# Changing an antibody against a DUF503 domain-containing protein from Desulfuromonadales

Target sequence: MVVGVLRLDIRLYDTQSLKQKRSQVNKITARLRSRYPVSVAEVGCQDLLQRAVIGLSMTAGSESQLESVFHKVESEIESCGFAELLDTDVEFLHYGEDFS

Starting antibody Fv, numbered sequentially along each chain: VH: QVQLVESGGGVVQPGRSLRLSCAASGFTFSLRNMHWVRQAPGKGLEWVALIRALSGKQYYADSVKGRFTISRDNSKNTVYLQVNTLRAEDTALYYCARRRFSDTPLLSATFDYWGQGTLVTVSS VL: QSVLTQPPSVSAAPGQMVTISCSGSSSNIGRYDVSWYQHLPGTAPKLLIYDNNKRPSGIPDRFSGSKSGTSVTLGITGLQTGDEADYYCGTLDFDKAIVVFGGGTKLTVL

Co-folded model of the target and the binder:
């Protein structure tokens, strides 16, 4: 079993209020949640109008499944038109059985 | 041991090209964002380029945009910098650097390992 | 011309203390954690401080970092001749969407 963690540092264009920011962040997280088998939330910069940090995780049988999904997630953000992906962090955590 | 080893520097005339390489070992290269940073003689550090781990999305400093291309080959644990249309001001020691994975939910541009650098000299 | 401003040089005697400042803006130090690097000529730069005030394994506690508003400070106590190096602050810049560094500070141990 492998768990993937992806963190996304996002610049949001033209947000003038926290209500507007919440709406844009909710569009992103809802789209990711509906299209991919991921858990997703805003995990940082909640009080900043034009920046959000979104964290997501996924459990899979292989690293290649995680890589494929996380690549698509990054492309989704890059193509959304109202946000820019500034940076990312990725970690894969392996959980095996101890049978020694 | 994490190790980054740059190569491919040399003396070239203005307008020519070089390909810099950075061979990585001792870590899971395919999951790490990789950067190039340079230092001109008598100057400070200047960030040059970034390539992301998964998407391979590339970012460049304005001073090199359109002339330099960063790439990676995860099967060879290598990041490359193609430096085209070289100018005198591109003379520098070029480092590759690995971005640290953050302990916190906030991202940062922290470079925990650097190579020794490869020297590019642009002279006529 | 660096985005982050550092003094060009500082000096002190062995055993003394120095501080090195790094000033930025709300688009960089005001939004992102800052790293410090030690650069001995002829060697690779070395991570000294990350996340404003944290030390990697192997960095002695006489090196410290702090942050106030849009400025950070590196503190070095018990100066040794081996501390003579260039020191750089670095962080992300939100508005430029790039990594930025200070101009560097040359520490001389007299």
């Amino acid at each position: 079993m492998v768990v993937g963690v992806l963190r996304l540092d996002i610049r949001l264009y033209d947000t003038q209020s926290l209500k507007q920011k919440r709406s844009q962040v909710n569009k992103i997280t809802a789209r990711l949640r509906s299209r991919y088998p991921v858990s997703v939330a805003e995990v940082g910069c909640q009080d900043l109008l034009q920046r959000a940090v979104i964290g997501l995780s996924m459990t899979a049988g292989s690293e290649s499944q995680l890589e494929s999904v996380f690549h698509k997630v990054e492309s989704e953000i890059e193509s959304c038109g109202f946000a820019e992906l500034l940076d990312t962090d990725v970690e894969f955590l392996h959980y095996g059985e101890d049978f020694s | 041991q994490v190790q980054l080893v740059e190569s491919g520097g040399g003396v070239v005339q203005p307008g020519r090209s070089l390909r810099l390489s950075c061979a990585a070992s001792g870590f899971t290269f395919s999951l790490r964002n990789m950067h190039w940073v340079r230092q001109a003689p008598g100057k400070g550090l200047e960030w040059v380029a970034l390539i992301r781990a998964l998407s391979g999305k590339q970012y460049y400093a304005d001073s090199v945009k359109g002339r330099f291309t960063i790439s990676r080959d995860n099967s060879k644990n290598t990041v490359y910098l193609q430096v085209n249309t070289l100018r005198a001001e591109d003379t520098a020691l070029y480092y590759c650097a690995r971005r640290r994975f953050s302990d916190t939910p906030l991202l940062s541009a922290t470079f925990d390992y650097w190579g020794q650098g490869t020297l590019v000299t642009v002279s006529s | 011309q660096s985005v982050l401003t550092q003094p060009p040089s500082v000096s002190a005697a062995p055993g003394q203390m120095v501080t090195i400042s790094c000033s930025g803006s709300s688009s960089n130090i005001g939004r992102y954690d800052v790293s410090w690097y030690q650069h001995l000529p002829g060697t690779a730069p070395k991570l000294l401080i990350y996340d404003n005030n944290k030390r990697p394994s192997g960095i002695p506690d006489r090196f410290s970092g702090s942050k106030s508003g849009t400025s950070v400070t590196l503190g070095i106590t018990g100066l040794q001749t081996g501390d003579e190096a260039d020191y750089y602050c670095g962080t992300l810049d939100f508005d430029k969407a790039i990594v930025v560094f200070g101009g560097g500070t040359k520490l001389t141990v007299l």

All structures and effects described here come from computation, and none has been checked by experiment.

## Design 1

What happens on changing heavy serine 102 to aspartate and light phenylalanine 94 to leucine?

Predicted affinity falls sharply, and no reliable pose emerges. Originally, Ser102's backbone hydrogen-bonds to target Arg7, while Phe94 lies against target Arg11, Gln50, Arg51 and Leu86. Either change, or both, could be responsible, and the starting antibody remains the working design.

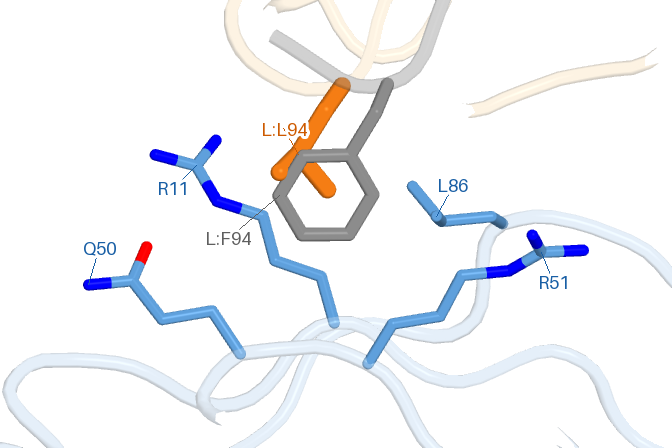
Light phenylalanine 94 to leucine near Arg11, Gln50, Arg51 and Leu86, with the old side chain gray, the new one orange and target residues blue. The close-ups each come from a single predicted structure, whose polar contacts are dashed; a bond that most other predictions lack is treated as absent in the text.

## Design 2

How does heavy tyrosine 59 to methionine, in CDR-H2, affect binding?

Predicted affinity rises, and this becomes the working design. Tyr59 hydrogen-bonds to the backbone of target Leu85, whereas methionine makes no lasting contact, so the contacts do not explain the gain.

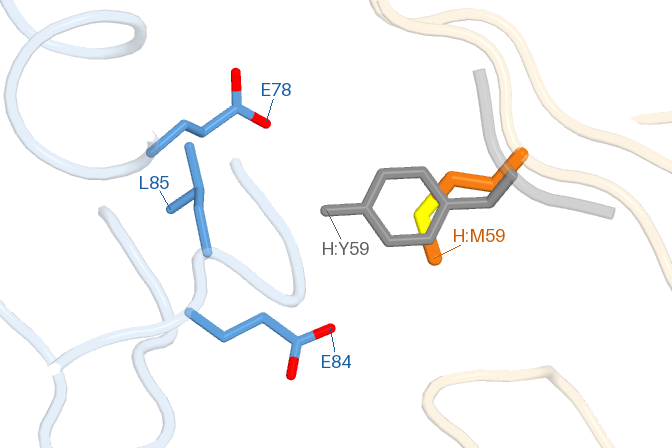
Heavy tyrosine 59 to methionine, near target Glu78, Glu84 and Leu85.

## Design 3

What follows from heavy serine 55 to glycine?

The change is predicted to weaken binding and is dropped. Ser55 rests against Glu74 on a target helix and hydrogen-bonds to it; glycine only grazes target His71. Having no side chain may cost contact or loosen the loop.

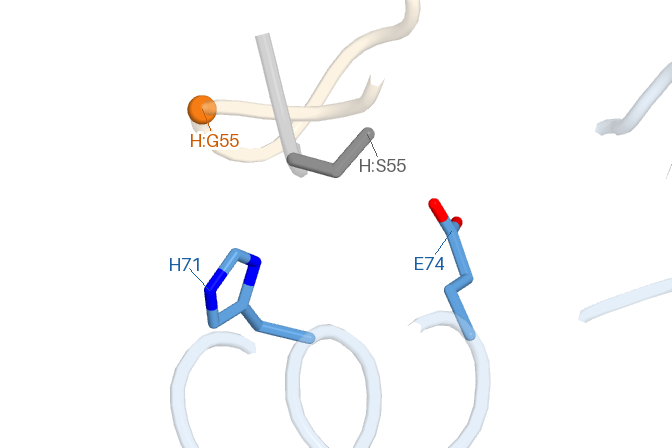
Heavy serine 55 to glycine, near target His71 and Glu74.

## Design 4

How does heavy serine 102 to arginine fare in CDR-H3?

It brings a predicted loss. Both residues hydrogen-bond through their backbone to target Arg7 and Asp89, so the longer, charged side chain adds no contact. Elsewhere, light Tyr32 loses its hydrogen bond to target Asp9, which may contribute. Serine stays.

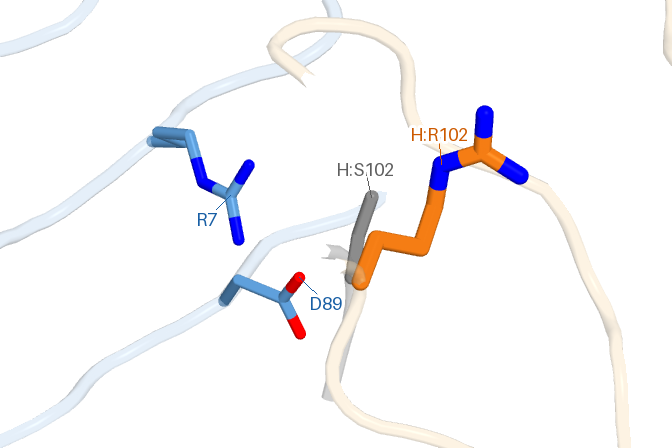
Heavy serine 102 to arginine, near target Arg7 and Asp89.

## Design 5

What comes of pairing heavy arginine 52 to asparagine with light aspartate 95 to glutamate?

The pair is predicted to bind worse and is discarded. Asn52 hydrogen-bonds to target Asp87 and Thr88, but gives up arginine's salt bridge to target Glu78 and its hold on Leu85. Glu95 loses the backbone hydrogen bond to target Arg11, and heavy Arg99 loses its salt bridge to target Asp89. The new bonds apparently fail to compensate, though neither change is isolated.

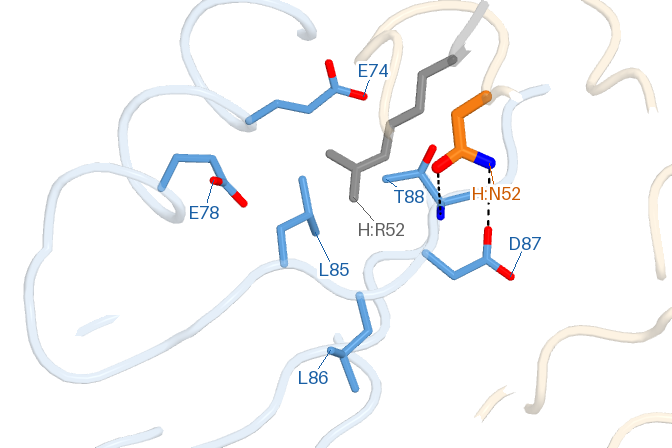
Heavy arginine 52 to asparagine, near target Glu78, Leu85, Asp87 and Thr88.

## Design 6

What about heavy leucine 107 to glutamate with light leucine 92 to asparagine?

Predicted affinity is about level, and the working design stands. Leu107 nestles among target Arg7, Asp9, Asp87, Thr88 and Asp89, while glutamate merely brushes Arg7. Light residue 92 hardly reaches target Asp87 in either form. The contacts do not show why losing so much packing is tolerated.

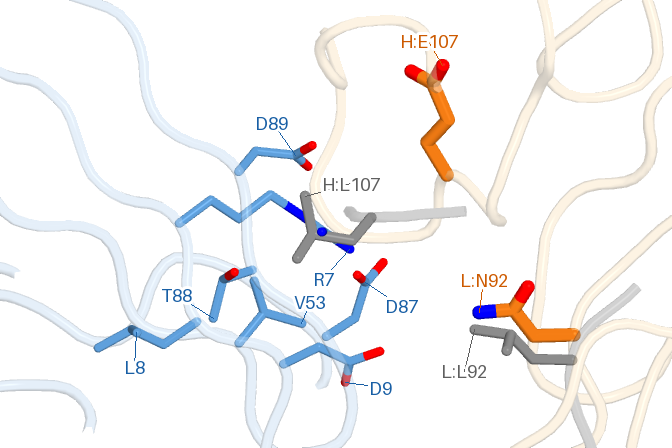
Heavy leucine 107 to glutamate and light leucine 92 to asparagine, near target Arg7, Asp9, Asp87 and Asp89.

## Design 7

What does heavy leucine 31 to phenylalanine do in CDR-H1?

Predicted affinity falls, so leucine stays. The ring keeps leucine's contact with target Phe92 and also reaches target Glu63 and Glu67. Those acidic side chains may be poor neighbors for a bulky nonpolar group.

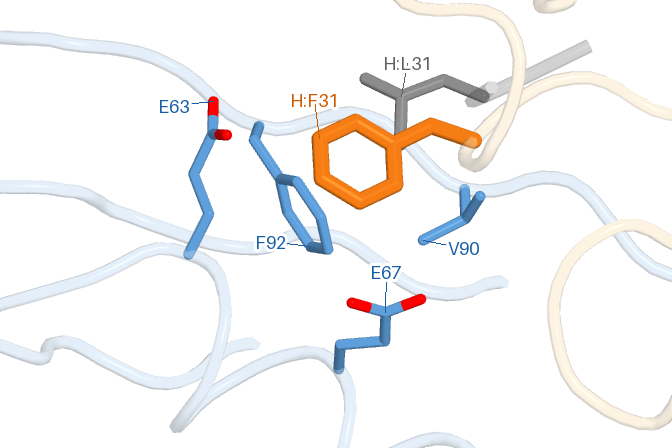
Heavy leucine 31 to phenylalanine, near target Glu63, Glu67 and Phe92.

## Design 8

How does light phenylalanine 94 to threonine play out in CDR-L3?

This design is predicted to bind worse and is set aside. Phe94 covers target Arg11, Gln50, Arg51 and Leu86, with a backbone hydrogen bond to Arg11. Threonine only skims the two arginines, and is probably too small to replace a ring that suits their long, flat-ended side chains.

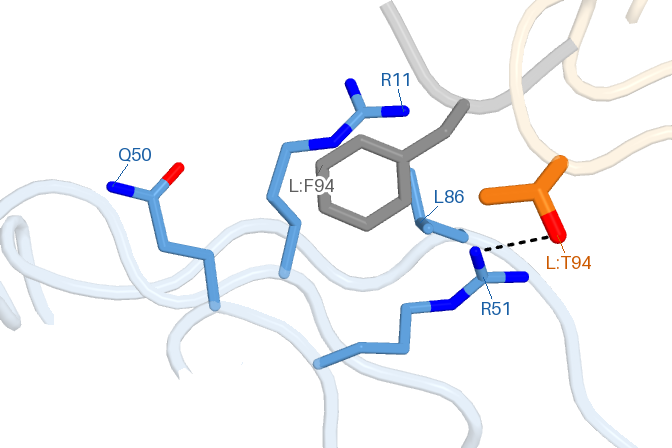
Light phenylalanine 94 to threonine, near target Arg11, Gln50, Arg51 and Leu86.

## Design 9

What results from heavy arginine 52 to aspartate plus heavy leucine 107 to glutamine?

The result is a large predicted loss with no dependable pose, and neither change is kept. Aspartate reverses the charge that pairs with target Glu78, and glutamine puts a polar group where leucine packs against the target's strands. Repulsion is plausible, but the two effects cannot be separated.

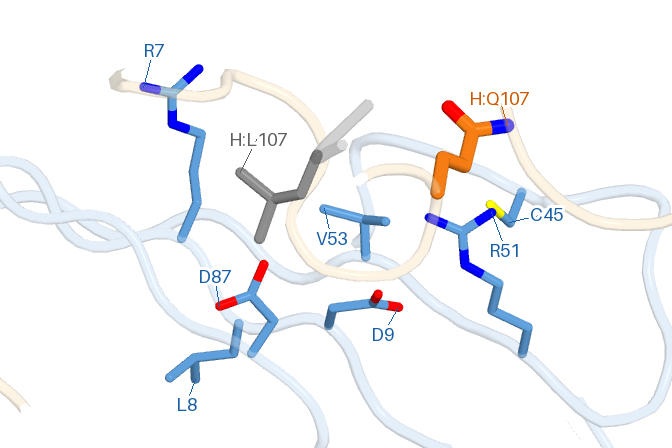
Heavy leucine 107 to glutamine, laid onto the working design's pose near target Arg7, Asp9, Arg51 and Asp87.

## Design 10

What is the effect of heavy arginine 99 to histidine?

It is predicted to weaken binding, so arginine remains. Arg99 forms salt bridges with both Asp87 and Asp89 on a target strand. Histidine, shorter and mostly uncharged, manages only a hydrogen bond to Asp87, suggesting that this acidic pair needs a full positive charge.

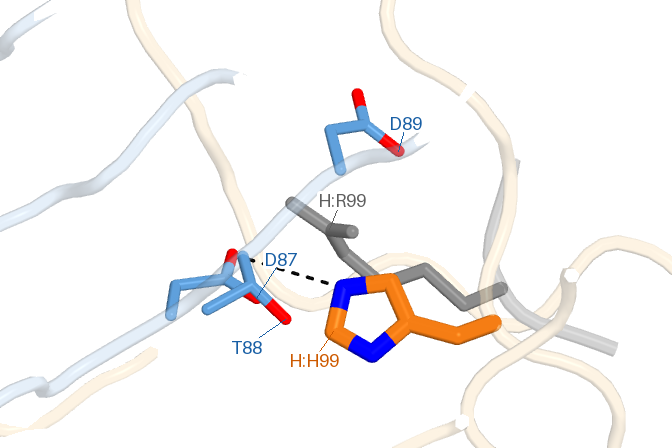
Heavy arginine 99 to histidine, near target Asp87 and Asp89.

## Design 11

How does heavy leucine 107 to aspartate turn out?

Predicted affinity falls, and leucine is retained. Aspartate gives up leucine's packing and sits close to the like charge of target Asp89, while heavy Ser102 loses its backbone bonds to target Arg7 and Asp89. Glutamate in design 6 also loses packing but avoids that close approach, so repulsion may make the difference.

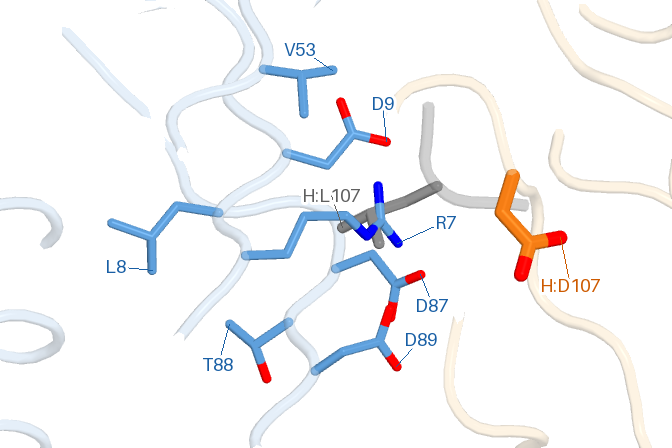
Heavy leucine 107 to aspartate, near target Arg7, Asp9, Asp87 and Asp89.

## Design 12

What happens with light phenylalanine 94 to tyrosine?

A predicted loss follows, leaving phenylalanine in place. Tyrosine preserves the backbone bond to target Arg11 and still lies against Arg51 and Leu86, but no longer packs against Arg11 or Gln50. Its hydroxyl may shift the ring away from its best fit.

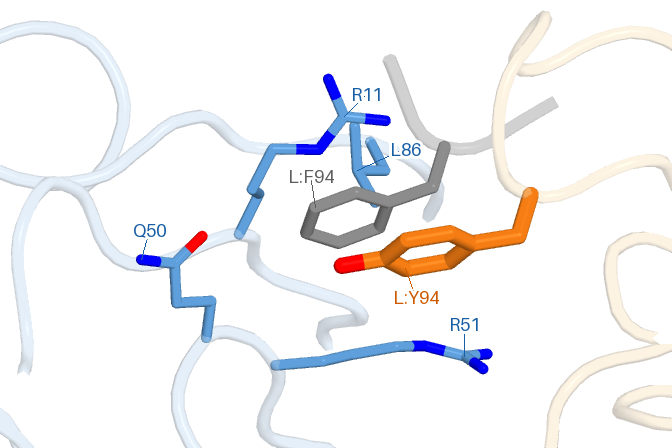
Light phenylalanine 94 to tyrosine, near target Arg11, Gln50, Arg51 and Leu86.

## Design 13

Does heavy leucine 106 to threonine alter binding?

Predicted affinity is essentially unchanged, and the change is not adopted. Leucine rests on target Gly44, while threonine has no consistent partner. That contact seems to contribute little.

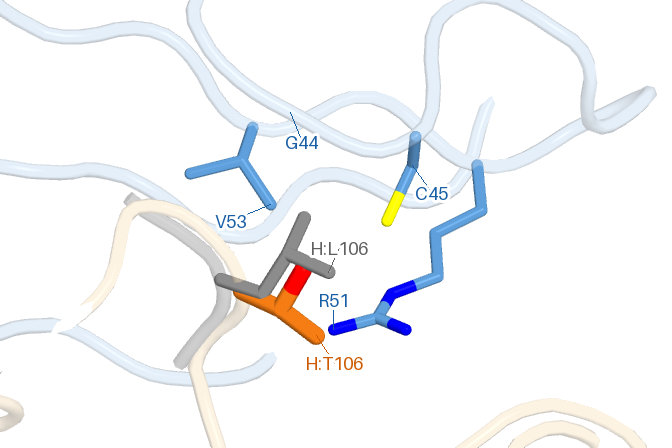
Heavy leucine 106 to threonine, near target Gly44 and Cys45.

## Design 14

How do heavy lysine 57 to glutamate and heavy serine 102 to glycine fare together?

They are predicted to weaken binding, and both are dropped. Glu57 replaces a salt bridge to target Glu78 with two negative charges side by side. Gly102 retains the backbone bonds to target Arg7 and Asp89, although light Tyr32 again loses its bond to target Asp9. Either change could contribute.

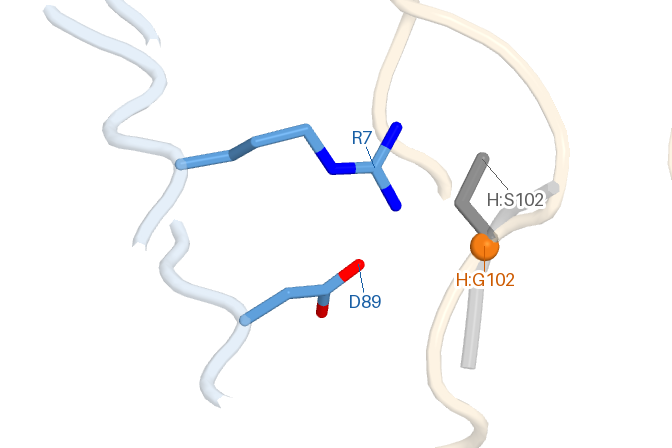
Heavy serine 102 to glycine, near target Arg7 and Asp89.

## Design 15

What comes of heavy phenylalanine 101 to leucine?

This is predicted to bind better and becomes the working design. Leucine keeps the ring's contacts with target Asp89 and Glu91 but lets go of Val90. A smaller nonpolar side chain may sit more comfortably on this strand, though no new contact accounts for the gain.

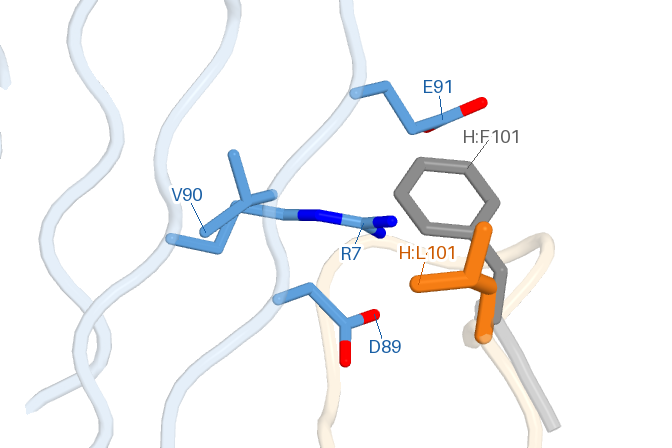
Heavy phenylalanine 101 to leucine, near target Asp89, Val90 and Glu91.

## Design 16

What does heavy alanine 109 to isoleucine bring?

It brings a predicted gain and joins the working design. Alanine scarcely reaches target Asp87, whereas isoleucine packs against it. Heavy Arg99 gains packing with target Asp87 and Asp89, and heavy Leu107 trades target Asp87 for Leu8, while heavy Leu101 loses its packing. The added bulk probably fills space beside the salt bridges.

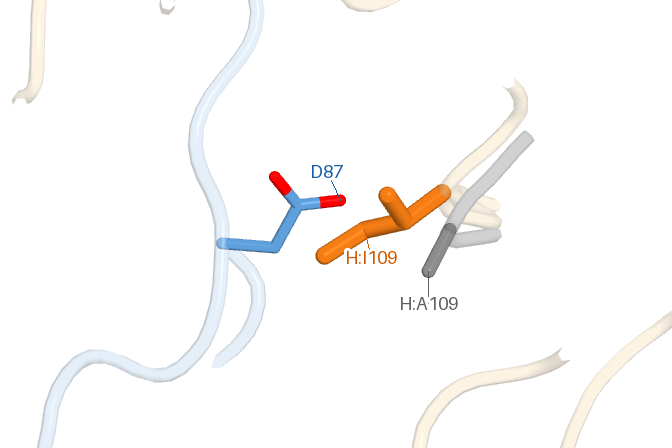
Heavy alanine 109 to isoleucine, near target Asp87.

## Design 17

What follows from heavy arginine 99 to lysine with light arginine 31 to methionine?

The pair is predicted to strengthen binding and is carried forward. Lysine preserves both salt bridges to target Asp87 and Asp89. Met31 keeps the backbone bond to target Arg51 and now packs against it, perhaps helped by the removal of a like charge. Heavy Leu101 and Leu107 also recover their lost contacts. Neither change can be credited alone.

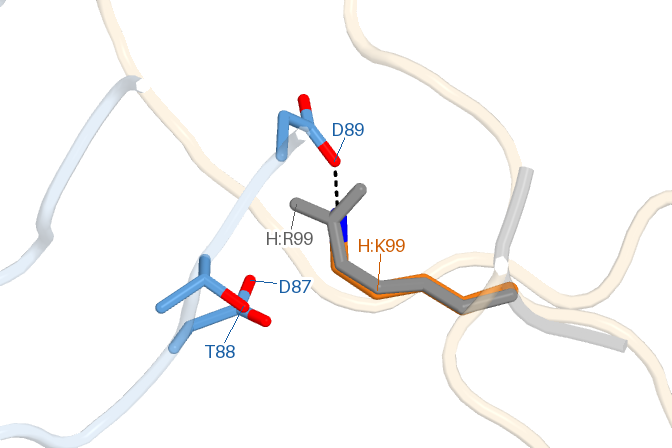
Heavy arginine 99 to lysine, near target Asp87 and Asp89.

## Design 18

How does heavy serine 55 to alanine compare?

Predicted affinity holds about steady, and serine stays. Alanine loses the hydrogen bond to target Glu74, making only faint contact with it and His71. Taken with design 3, this suggests that a small side chain matters more than the hydroxyl.

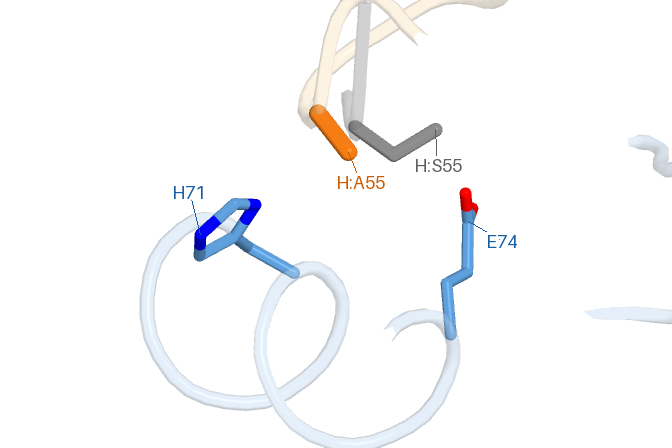
Heavy serine 55 to alanine, near target His71 and Glu74.

## What the predictions favor

Design 17 is the best overall, with a confidently modelled interface and a large predicted gain over the start. It carries heavy Met59, Lys99, Leu101 and Ile109, and light Met31.

Final sequence: VH: QVQLVESGGGVVQPGRSLRLSCAASGFTFSLRNMHWVRQAPGKGLEWVALIRALSGKQMYADSVKGRFTISRDNSKNTVYLQVNTLRAEDTALYYCARKRLSDTPLLSITFDYWGQGTLVTVSS VL: QSVLTQPPSVSAAPGQMVTISCSGSSSNIGMYDVSWYQHLPGTAPKLLIYDNNKRPSGIPDRFSGSKSGTSVTLGITGLQTGDEADYYCGTLDFDKAIVVFGGGTKLTVL

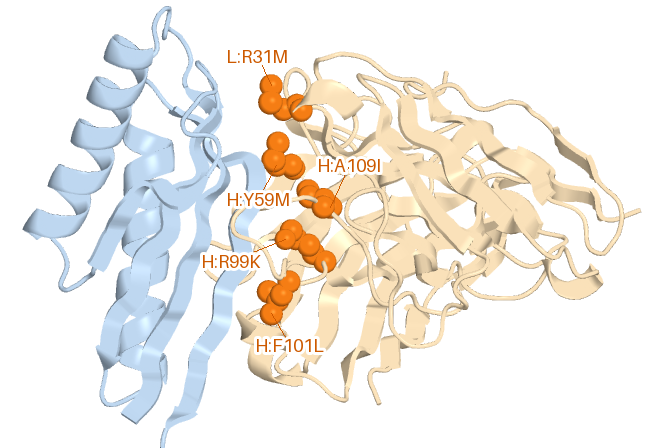
The final complex, with the target pale blue, the antibody pale orange and side chains that differ from the start as orange spheres.

Along the target's strands, the predictions favor a positive side chain at heavy 99 to pair with Asp87 and Asp89, accompanied by aliphatic residues at heavy 101, 107 and 109. Heavy Ser102 holds target Arg7 and Asp89 through its backbone. Toward the helix, they favor a small side chain at heavy 55 and, less certainly, positive charge at heavy 52 and 57 near target Glu78. Around target Arg11 and Arg51, they favor phenylalanine at light 94, with methionine at light 31 supported only as part of a pair.

The models argue against aspartate at heavy 107, histidine at heavy 99, arginine at heavy 102, glycine at heavy 55, phenylalanine at heavy 31, and threonine or tyrosine at light 94. Acidic residues facing target Glu78 also look unfavorable, although they appear only alongside other changes.